Designing a nanobody against 5-formyltetrahydrofolate cyclo-ligase

How can a binder cover a surface where nonpolar side chains lie among acids, lysines and exposed backbone? Burying the nonpolar parts is favorable, but a polar group that loses its water needs a new partner. This site on 5-formyltetrahydrofolate cyclo-ligase, from the Terrabacteria group, poses that problem to a 114-residue nanobody.

Target sequence: MNKELLREKYKLIRKSITEKNIKDNIIYNKVINDDIVKKCSTILIYASFKDEVDTLKLIKFFLQNKRVAVPKIENNNMNFYYIKSLEELKSGYFGILEPVSNDLVTDFSNCVCITPGICFDLNGNRIGYGKGFYDKFFNEVDIYKIGLCYKKCLVRKIDVNKFDKTVEKVITD

Starting nanobody: QVQLVESGGGLVQAGGSLRLSCAASGSVSSIKLTGWYRQAPGKQRELVAAILRRGGTIYADSVKGRFTLSRDNAKNTVYLQMNSLKPEDTAVYYCNVLAVQEYWGQGTQVTVSS

In silico complex, binder last:
């Protein structure tokens, strides 16, 4: 099954997920208890939108004792900006929360990237939204990557090209 | 199947150095990350340091500046150089490899005397 067909299918599956609050809480607890997450100093994390796995609780938790950065798309490039609170996220393009901060992340040592995706496979391959922002970012930055998806969005196999980057770990409910 | 053999542990005085080795054998393709964990008596196992396939590293704050990871890809071996050792570093050190699934070594004891 090609990437576009997987993308369309699993967008619908994710939109229909039941018991989202329970599943988000299971994923939350698995993320905060990951051994590498516990020891890293900086979390790069998306601000969840619509039917994505919820990350706003994770952001609030991590701000207590870590540096947290949230992505912003600028001129077809993705950059991460540090935030000090959820109030530094404002509604931007299509209602997606983005940081108002100017504090750009340039040092990626001891970082973990919490990575969104429509679906993942067991090898850590990912179907994103079709713009390749995370693949471009990961090509330039070598960072520990955790993908979040609901169990129903974990597929057996995703066909990849040479520019696609895998995540090291996939966390599901 | 991946098998891991740790070596290089032992007894050392505070301020001393040890070098741990983790040699991987078997089906070593697709290793994404190799790490060192430690467990002191009565404590939970914790990450010490990890190295990604492309060389990126993560260190626990308690060991930054004192411990250094390196890798020999030809030997499928990851090294942990431990300098300026403290009694608080006393633990069993475990090699861990993340691929499709996770593999653990048997552990090697490091004891730092005052």
């Amino acid at each position: 099954m090609n990437k576009e067909l997987l993308r369309e299918k699993y967008k619908l599956i994710r939109k229909s997920i039941t018991e989202k609050n329970i599943k988000d809480n299971i994923i939350y607890n698995k993320v905060i208890n990951d051994d590498i997450v516990k020891k890293c100093s900086t979390i790069l994390i998306y601000a969840s939108f619509k039917d994505e796995v919820d990350t706003l609780k994770l952001i609030k938790f991590f701000l207590q004792n870590k540096r947290v950065a949230v992505p912003k798309i600028e001129n077809n490039n993705m950059n991460f900006y540090y935030i000090k609170s959820l109030e530094e996220l404002k509604s931007g393009y299509f209602g997606i929360l983005e940081p108002v901060s100017n504090d750009l992340v340039t040092d990626f040592s001891n970082c973990v990237c919490i990575t969104p995706g429509i679906c993942f496979d067991l090898n850590g391959n990912r179907i994103g939204y079709g713009k390749g922002f995370y693949d471009k970012f990961f090509n330039e930055v070598d960072i520990y990557k955790i993908g979040l998806c609901y169990k129903k969005c974990l597929v057996r196999k995703i066909d990849v090209n040479k520019f696609d980057k895998t995540v090291e770990k996939v966390i599901t409910d | 199947q991946v098998q891991l053999v740790e070596s290089g542990g032992g007894l050392v005085q505070a301020g001393g150095s040890l070098r741990l080795s983790c040699a991987a054998s078997g089906s070593v393709s697709s290793i994404k990350l190799t790490g060192w964990y430690r467990q002191a008596p009565g404590k939970q196992r914790e990450l010490v340091a990890a190295i990604l396939r492309r060389g990126g590293t993560i260190y626990a704050d308690s060991v930054k500046g004192r411990f250094t990871l390196s890798r020999d890809n030809a030997k499928n071996t990851v090294y942990l150089q431990m300098n300026s050792l403290k009694p608080e570093d006393t633990a069993v050190y475990y090699c861990n490899v993340l691929a499709v699934q996770e593999y653990w070594g048997q552990g090697t004891q490091v004891t730092v005397s005052s």

All structures and outcomes here are computed predictions, and none has been confirmed by experiment. Numbering runs sequentially along each chain and follows no antibody scheme. Each candidate makes replacements in the running best, initially the starting nanobody, whose binding loops are called CDR1, CDR2 and CDR3.

1. In the binder's CDR2, the backbone of Gly55 hydrogen-bonds to target Asp142. If the binder carried Gly55Ala, would its predicted binding get stronger? No, it is predicted to weaken sharply, and no reliable bound arrangement emerges. Since alanine adds only a methyl group, the loop may lack room here or need a backbone shape that favors glycine.

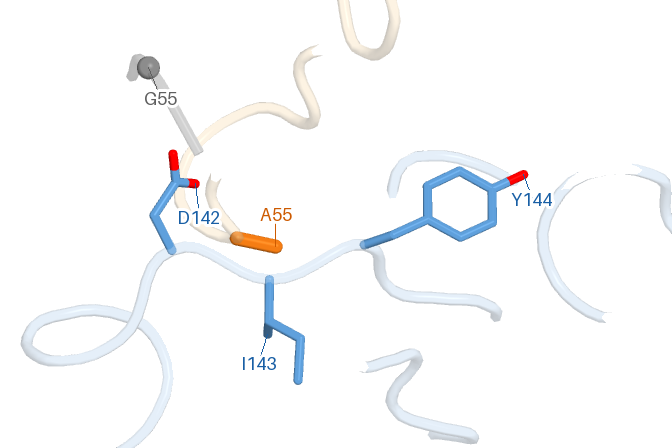
Gly55Ala is laid onto the earlier design's pose, with the old side chain gray, the new one orange, and target Asp142, Ile143 and Tyr144 blue. These views use one predicted model apiece and draw its polar contacts as dashes; only those that persist from model to model count as bonds in the text.

2. Binder Lys32, in CDR1, hydrogen-bonds to the backbone of target Asn123 and Val167 and rests against Glu168, while the backbone of binder Gly56, in CDR2, bonds to target Asp142. Would skipping Lys32Asn with Gly56Asp mean missing a better binder? No, predicted binding declines steeply, and the nanobody cannot be placed with confidence. Removing a positive charge and adding a negative one near target acids is plausibly unfavorable, though either replacement could be responsible.

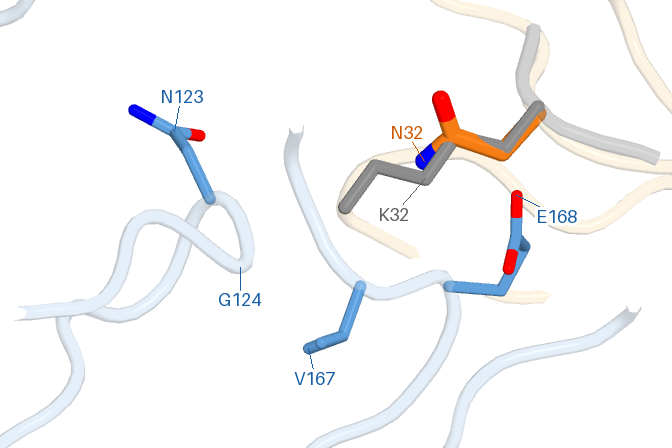
Lys32Asn is overlaid on the earlier pose near target Asn123, Val167 and Glu168.

3. Binder Arg54, in CDR2, forms a salt bridge with target Asp142 and hydrogen-bonds to the backbone of Phe138, but also lies near the like charges of target Lys145 and Lys165. What happens to binding in the Arg54Val candidate? It is predicted to go far down, with no dependable complex. Arginine's reach and polar contacts apparently outweigh any repulsion from the lysines.

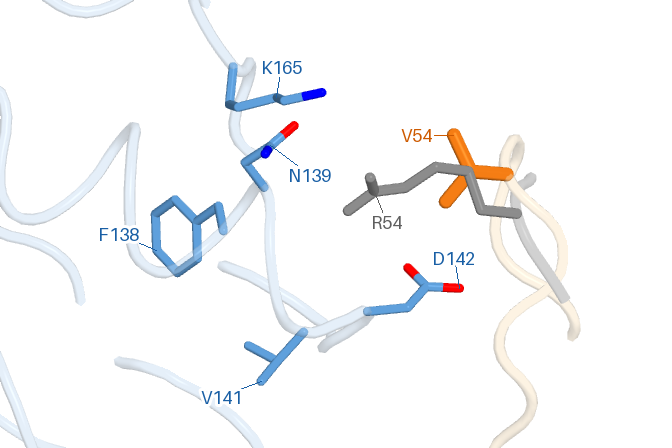
Arg54Val is shown with target Phe138, Asp142 and Lys165.

4. Binder Val100, in CDR3, only grazes target Leu122 and Asn123. How would Val100Leu change engagement with the target? Modelled engagement stays about the same. Leucine settles against target Asn123, and binder Arg54 gains a hydrogen bond to the backbone of target Asn139. These additions bring no clear benefit, so the running best keeps valine.

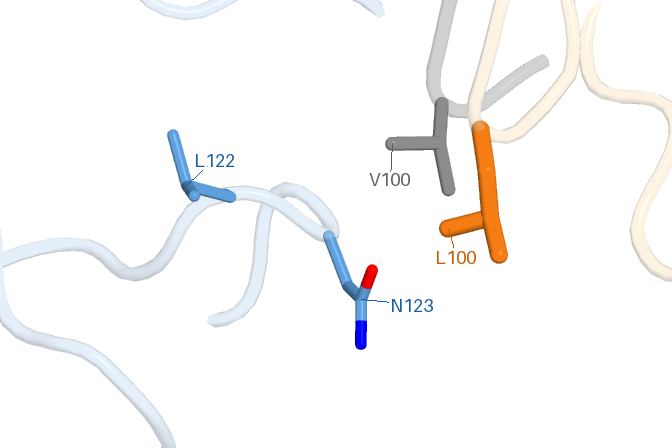
Val100Leu appears beside target Leu122 and Asn123.

5. Binder Gly55 bonds through its backbone to target Asp142, and binder Leu98, in CDR3, lies against target Glu168. Would Gly55Leu with Leu98Ile strengthen predicted binding? No, the prediction is much weaker, and the binder's placement is uncertain. Losing glycine could be enough, given the alanine result, but the effect of Leu98Ile cannot be separated.

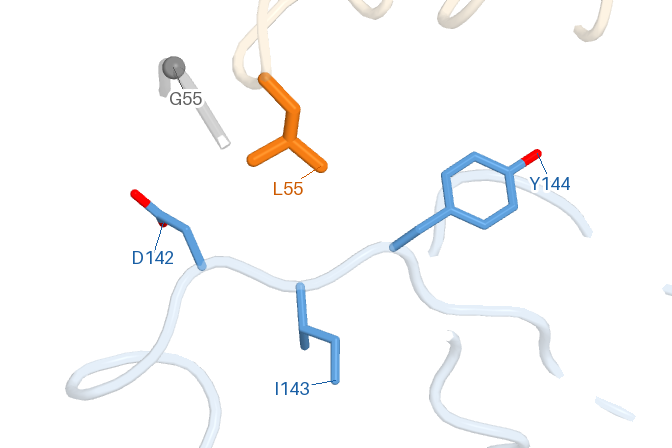
Gly55Leu is shown with target Asp142, Ile143 and Tyr144.

6. Leu98Phe replaces only the binder leucine that meets target Glu168. Would leaving this candidate out mean missing a better binder? No, computed binding falls heavily, leaving no trustworthy contacts to inspect. A rigid aromatic ring may fit poorly in the space that leucine occupies.

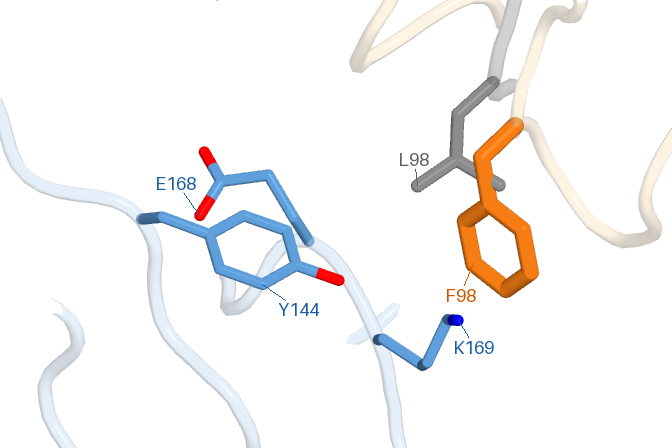
Leu98Phe appears with target Tyr144, Glu168 and Lys169.

7. Binder Leu52, in CDR2, nestles against target Asp142, Ile143, Tyr144 and Glu168. What happens to binding with Leu52Gly? It is expected to drop greatly, and no convincing complex forms in the prediction. Deleting the side chain probably leaves a gap in the interface and may also loosen the loop.

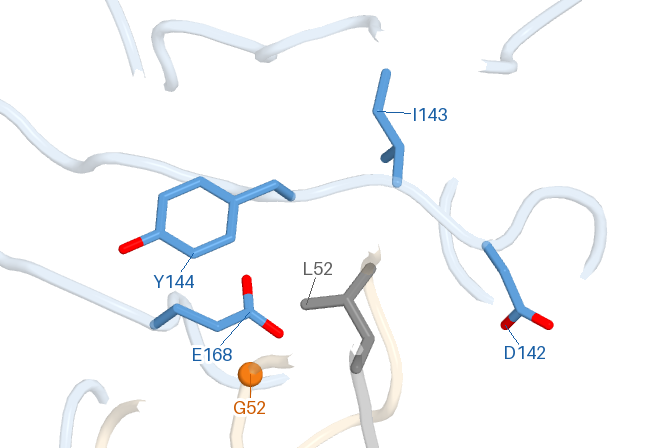
Leu52Gly is shown with target Asp142, Ile143, Tyr144 and Glu168.

8. Binder Val28, in CDR1, has no lasting target contact, while binder Gly56 reaches target Asp142 through its backbone. How would Val28Thr with Gly56Ser change engagement? The pair strengthens predicted engagement, and both replacements enter the running best. Ser56 keeps the backbone bond, packs against target Asp142 and adds hydrogen bonds to that residue, including its backbone. Binder Ile58 trades its packing on target Asn110 and Tyr144 for Cys40. A small hydroxyl side chain suits an aspartate partner, making serine the likelier contributor, although it is not tested alone.

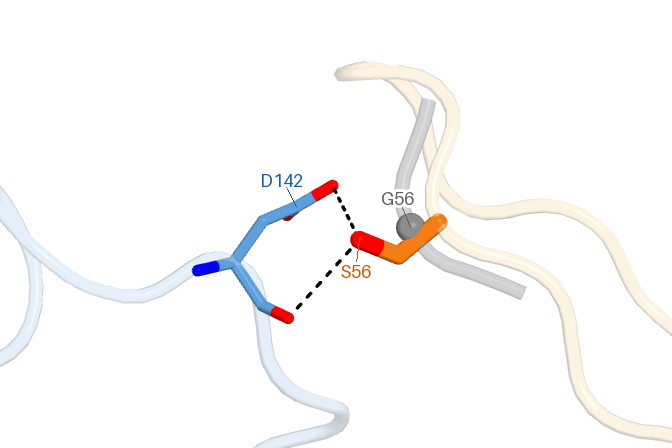
Gly56Ser appears beside target Asp142.

9. In CDR2, binder Ala50 makes no consistent contact, Leu52 covers the patch around target Tyr144, and binder Ser56 bonds to target Asp142. If the binder carried Ala50Ser, Leu52Val and Ser56Thr, would predicted binding get stronger? No, it is predicted to weaken greatly, with no reliable placement. Valine and threonine both branch next to the backbone and might crowd the loop, but no single replacement can be blamed.

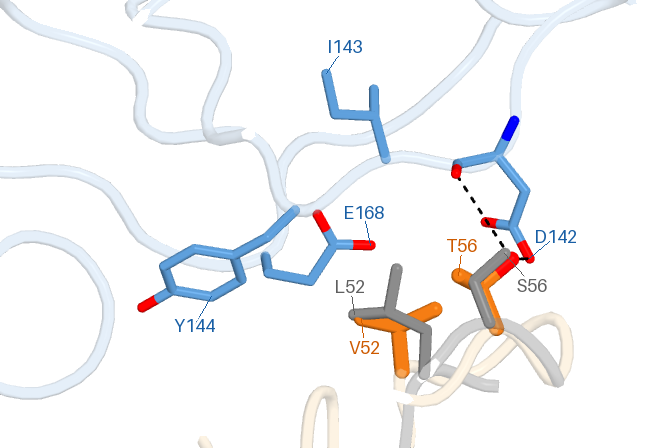
Leu52Val and Ser56Thr are shown with target Asp142, Ile143, Tyr144 and Glu168.

10. In CDR1, binder Ser29 has no stable contact and Leu33 touches target Ile36 and Tyr144; binder Val100 skims target Leu122 and Asn123. Would passing over Ser29Asp, Leu33Val and Val100Ile together mean missing a better binder? Yes, this candidate is predicted to bind better and becomes the running best. Val33 retains target Tyr144 and exchanges Ile36 for Glu168, while the other new residues make little or no contact. Binder Lys32 gains a hydrogen bond to target Thr166, binder Leu98 meets target Lys169, and binder Leu52 loses target Glu168. The smaller valine may let its neighbors settle differently, though the gain belongs to the set.

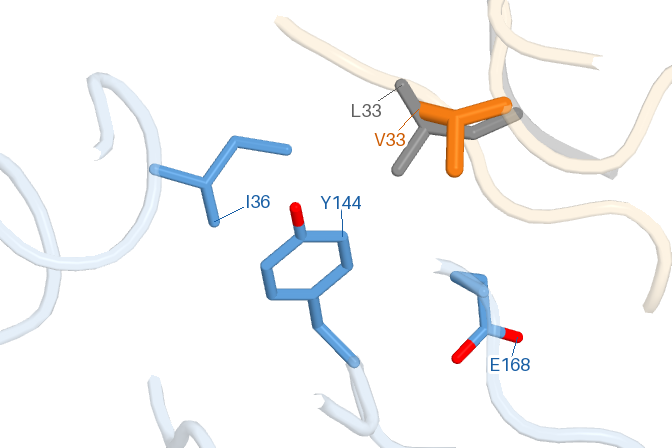
Leu33Val appears with target Ile36, Tyr144 and Glu168.

11. Binder Val33 now touches target Tyr144 and Glu168, and binder Leu52 spans target Asp142, Ile143 and Tyr144. What happens to binding with Val33Leu and Leu52Ile? It is predicted to go down sharply. Leu33 recovers its earlier contacts and Ile52 keeps leucine's partners. However, binder Lys32 loses its bond to target Thr166, and binder Arg54 loses its salt bridge to target Asp142 and a bond to the Val141 backbone. One or both changes in nonpolar shape seem to disturb nearby polar contacts.

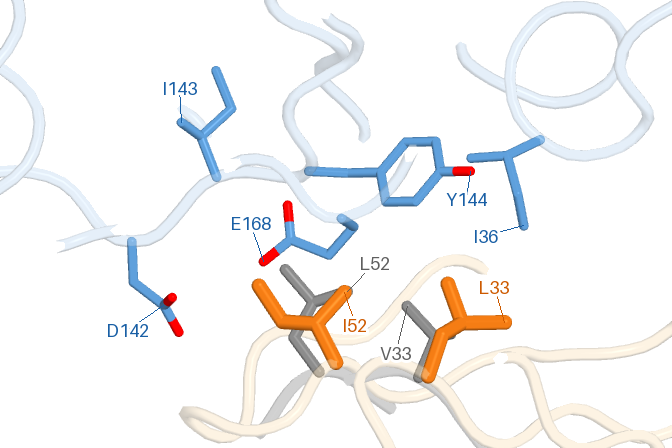
Leu52Ile and Val33Leu are shown with target Ile36, Asp142, Tyr144 and Glu168.

12. Binder Leu52 lies along target Asp142 to Tyr144; binder Gly55 now just brushes that aspartate, and binder Ser56 hydrogen-bonds to it. How would Leu52Phe, Gly55Met and Ser56Gly change engagement? They weaken modelled engagement severely, leaving the bound arrangement unresolved. Added bulk and the loss of serine's hydroxyl could each contribute.

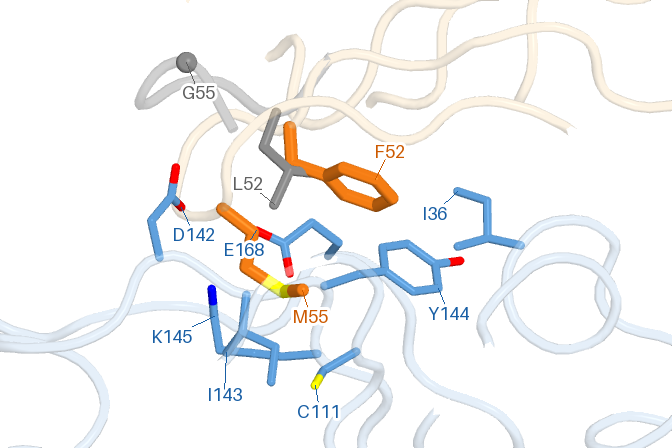
Leu52Phe and Gly55Met are overlaid on the earlier pose near target Asp142, Ile143, Tyr144 and Lys145.

13. Binder Ile58, in CDR2, makes only glancing contact with target Ile36, Asn110 and Tyr144. Would Ile58Glu make predicted binding stronger? No, the computed result is far weaker, without a credible complex. A carboxylate is probably costly to bury beside these partly nonpolar neighbors.

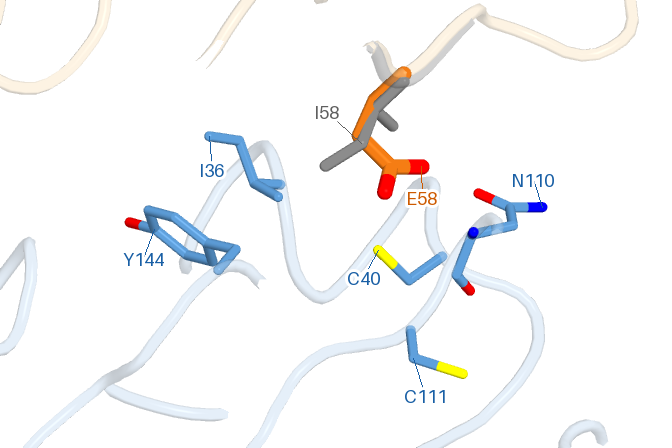
Ile58Glu is laid onto the earlier pose beside target Ile36, Asn110 and Tyr144.

14. Binder Lys32 bonds to target Asn123 and Thr166, binder Leu52 covers target Asp142 to Tyr144, and binder Arg54 pairs with that aspartate and nearby backbone. Would omitting the candidate with Lys32Leu, Leu52Ile and Arg54Leu mean missing a better binder? No, expected binding declines greatly, and no placement is dependable. Leucine side chains offer neither charge nor hydrogen bonds, a plausible cause, though Leu52Ile may also matter.

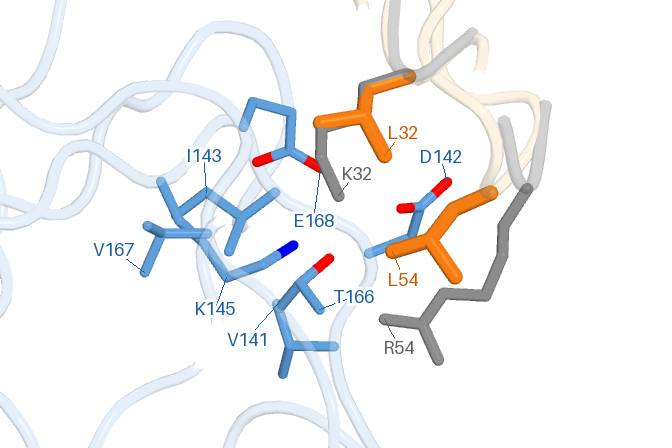
Arg54Leu and Lys32Leu are overlaid on the earlier pose near target Val141, Asp142, Thr166 and Glu168.

15. Binder Ile58 still sits loosely by target Ile36, Asn110 and Tyr144. What happens to binding in the Ile58Tyr candidate? It is predicted to go up, and tyrosine joins the running best. Tyr58 packs against those residues and target Cys111, and hydrogen-bonds to the backbone of Cys111 and Tyr144. Binder Ala50 gains contact with target Ile36, while binder Leu52 loses target Asp142. Tyrosine likely suits this mixed patch because its ring covers nonpolar surface while its hydroxyl can satisfy exposed backbone.

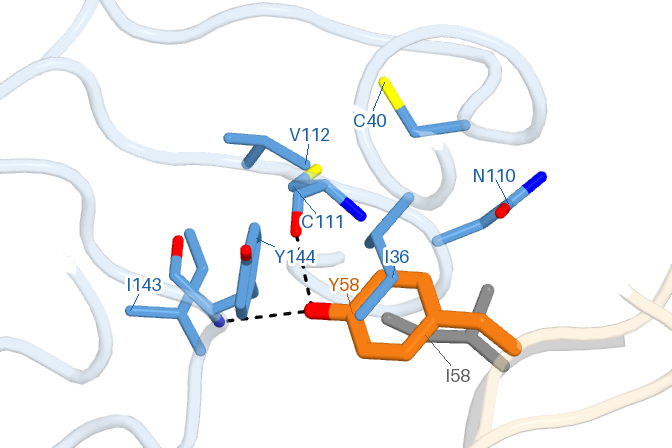
Ile58Tyr appears with target Ile36, Asn110, Cys111 and Tyr144.

16. Binder Leu52 now rests on target Ile143 and Tyr144. How would Leu52Phe change engagement? It weakens predicted engagement greatly, and the new contacts cannot be read reliably. Since glycine also fares badly, this position appears to need a particular size and shape.

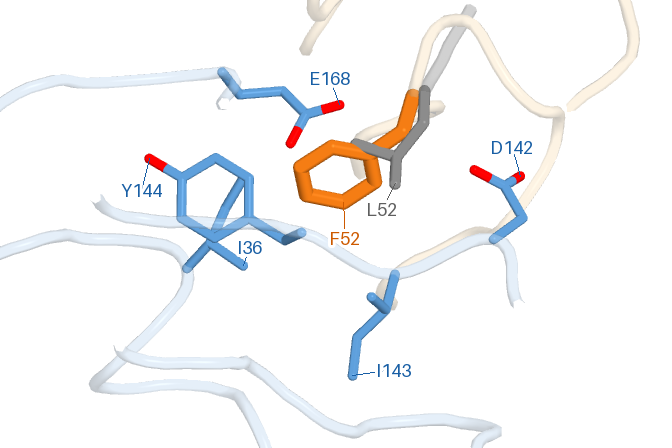
Leu52Phe is laid onto the earlier pose near target Asp142, Ile143 and Tyr144.

17. Binder Arg54 pairs with target Asp142, binder Tyr58 bonds to target Cys111 and Tyr144, and binder Leu98 leans on target Lys169. If the binder carried Arg54Asp, Tyr58His and Leu98Gln, would predicted binding get stronger? No, it is predicted to weaken steeply, with no well-defined complex. Aspartate may repel target Asp142, histidine lacks tyrosine's reach, and glutamine is more polar than leucine, but their separate effects are unknown.

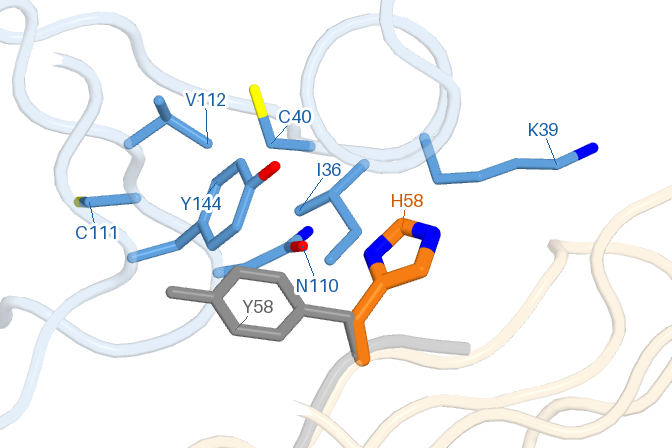
Tyr58His is overlaid on the earlier pose beside target Ile36, Asn110, Cys111 and Tyr144.

The overall best is candidate 15, carrying Val28Thr, Ser29Asp, Leu33Val, Gly56Ser, Ile58Tyr and Val100Ile. It is predicted to bind far better than the start, with a confidently modelled interface.

Final sequence: QVQLVESGGGLVQAGGSLRLSCAASGSTDSIKVTGWYRQAPGKQRELVAAILRRGSTYYADSVKGRFTLSRDNAKNTVYLQMNSLKPEDTAVYYCNVLAIQEYWGQGTQVTVSS

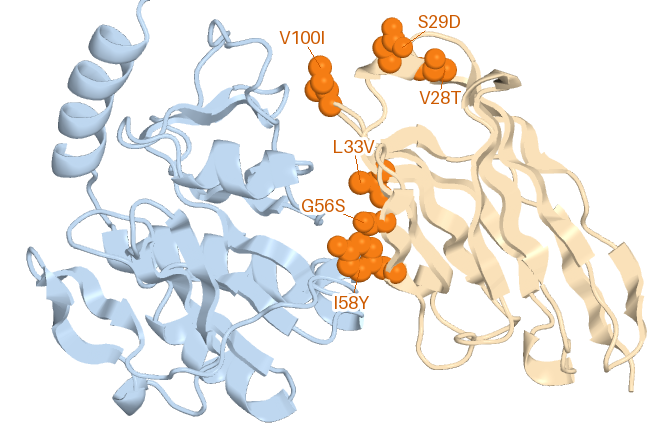
The whole final complex shows the target in pale blue and the binder in pale orange, with side chains that differ from the start as orange spheres.

What does this target want from a binder? The predictions favor a CDR2 fitted closely around target Asp142 to Tyr144. On the binder, that means leucine at 52 for packing, arginine at 54 for a salt bridge and backbone bonds, glycine at 55, a small hydrogen-bonding serine at 56, and tyrosine at 58 for both ring and hydroxyl. Of the retained replacements, only the tyrosine shows its benefit in isolation.

Around that core, the favored binder has a positive Lys32 and a compact Val33 by target Glu168, and an aliphatic Leu98 against target Lys169. Framework Tyr37 and Leu47, never varied, meet the target helix bearing Asp35. Binder positions 28 and 29 make no steady contact, and 100 appears to accept several aliphatic side chains. The predictions argue against enlarging Gly55, removing the charge at 54, shrinking or enlarging Leu52, placing an acid at 58, or putting phenylalanine at 98.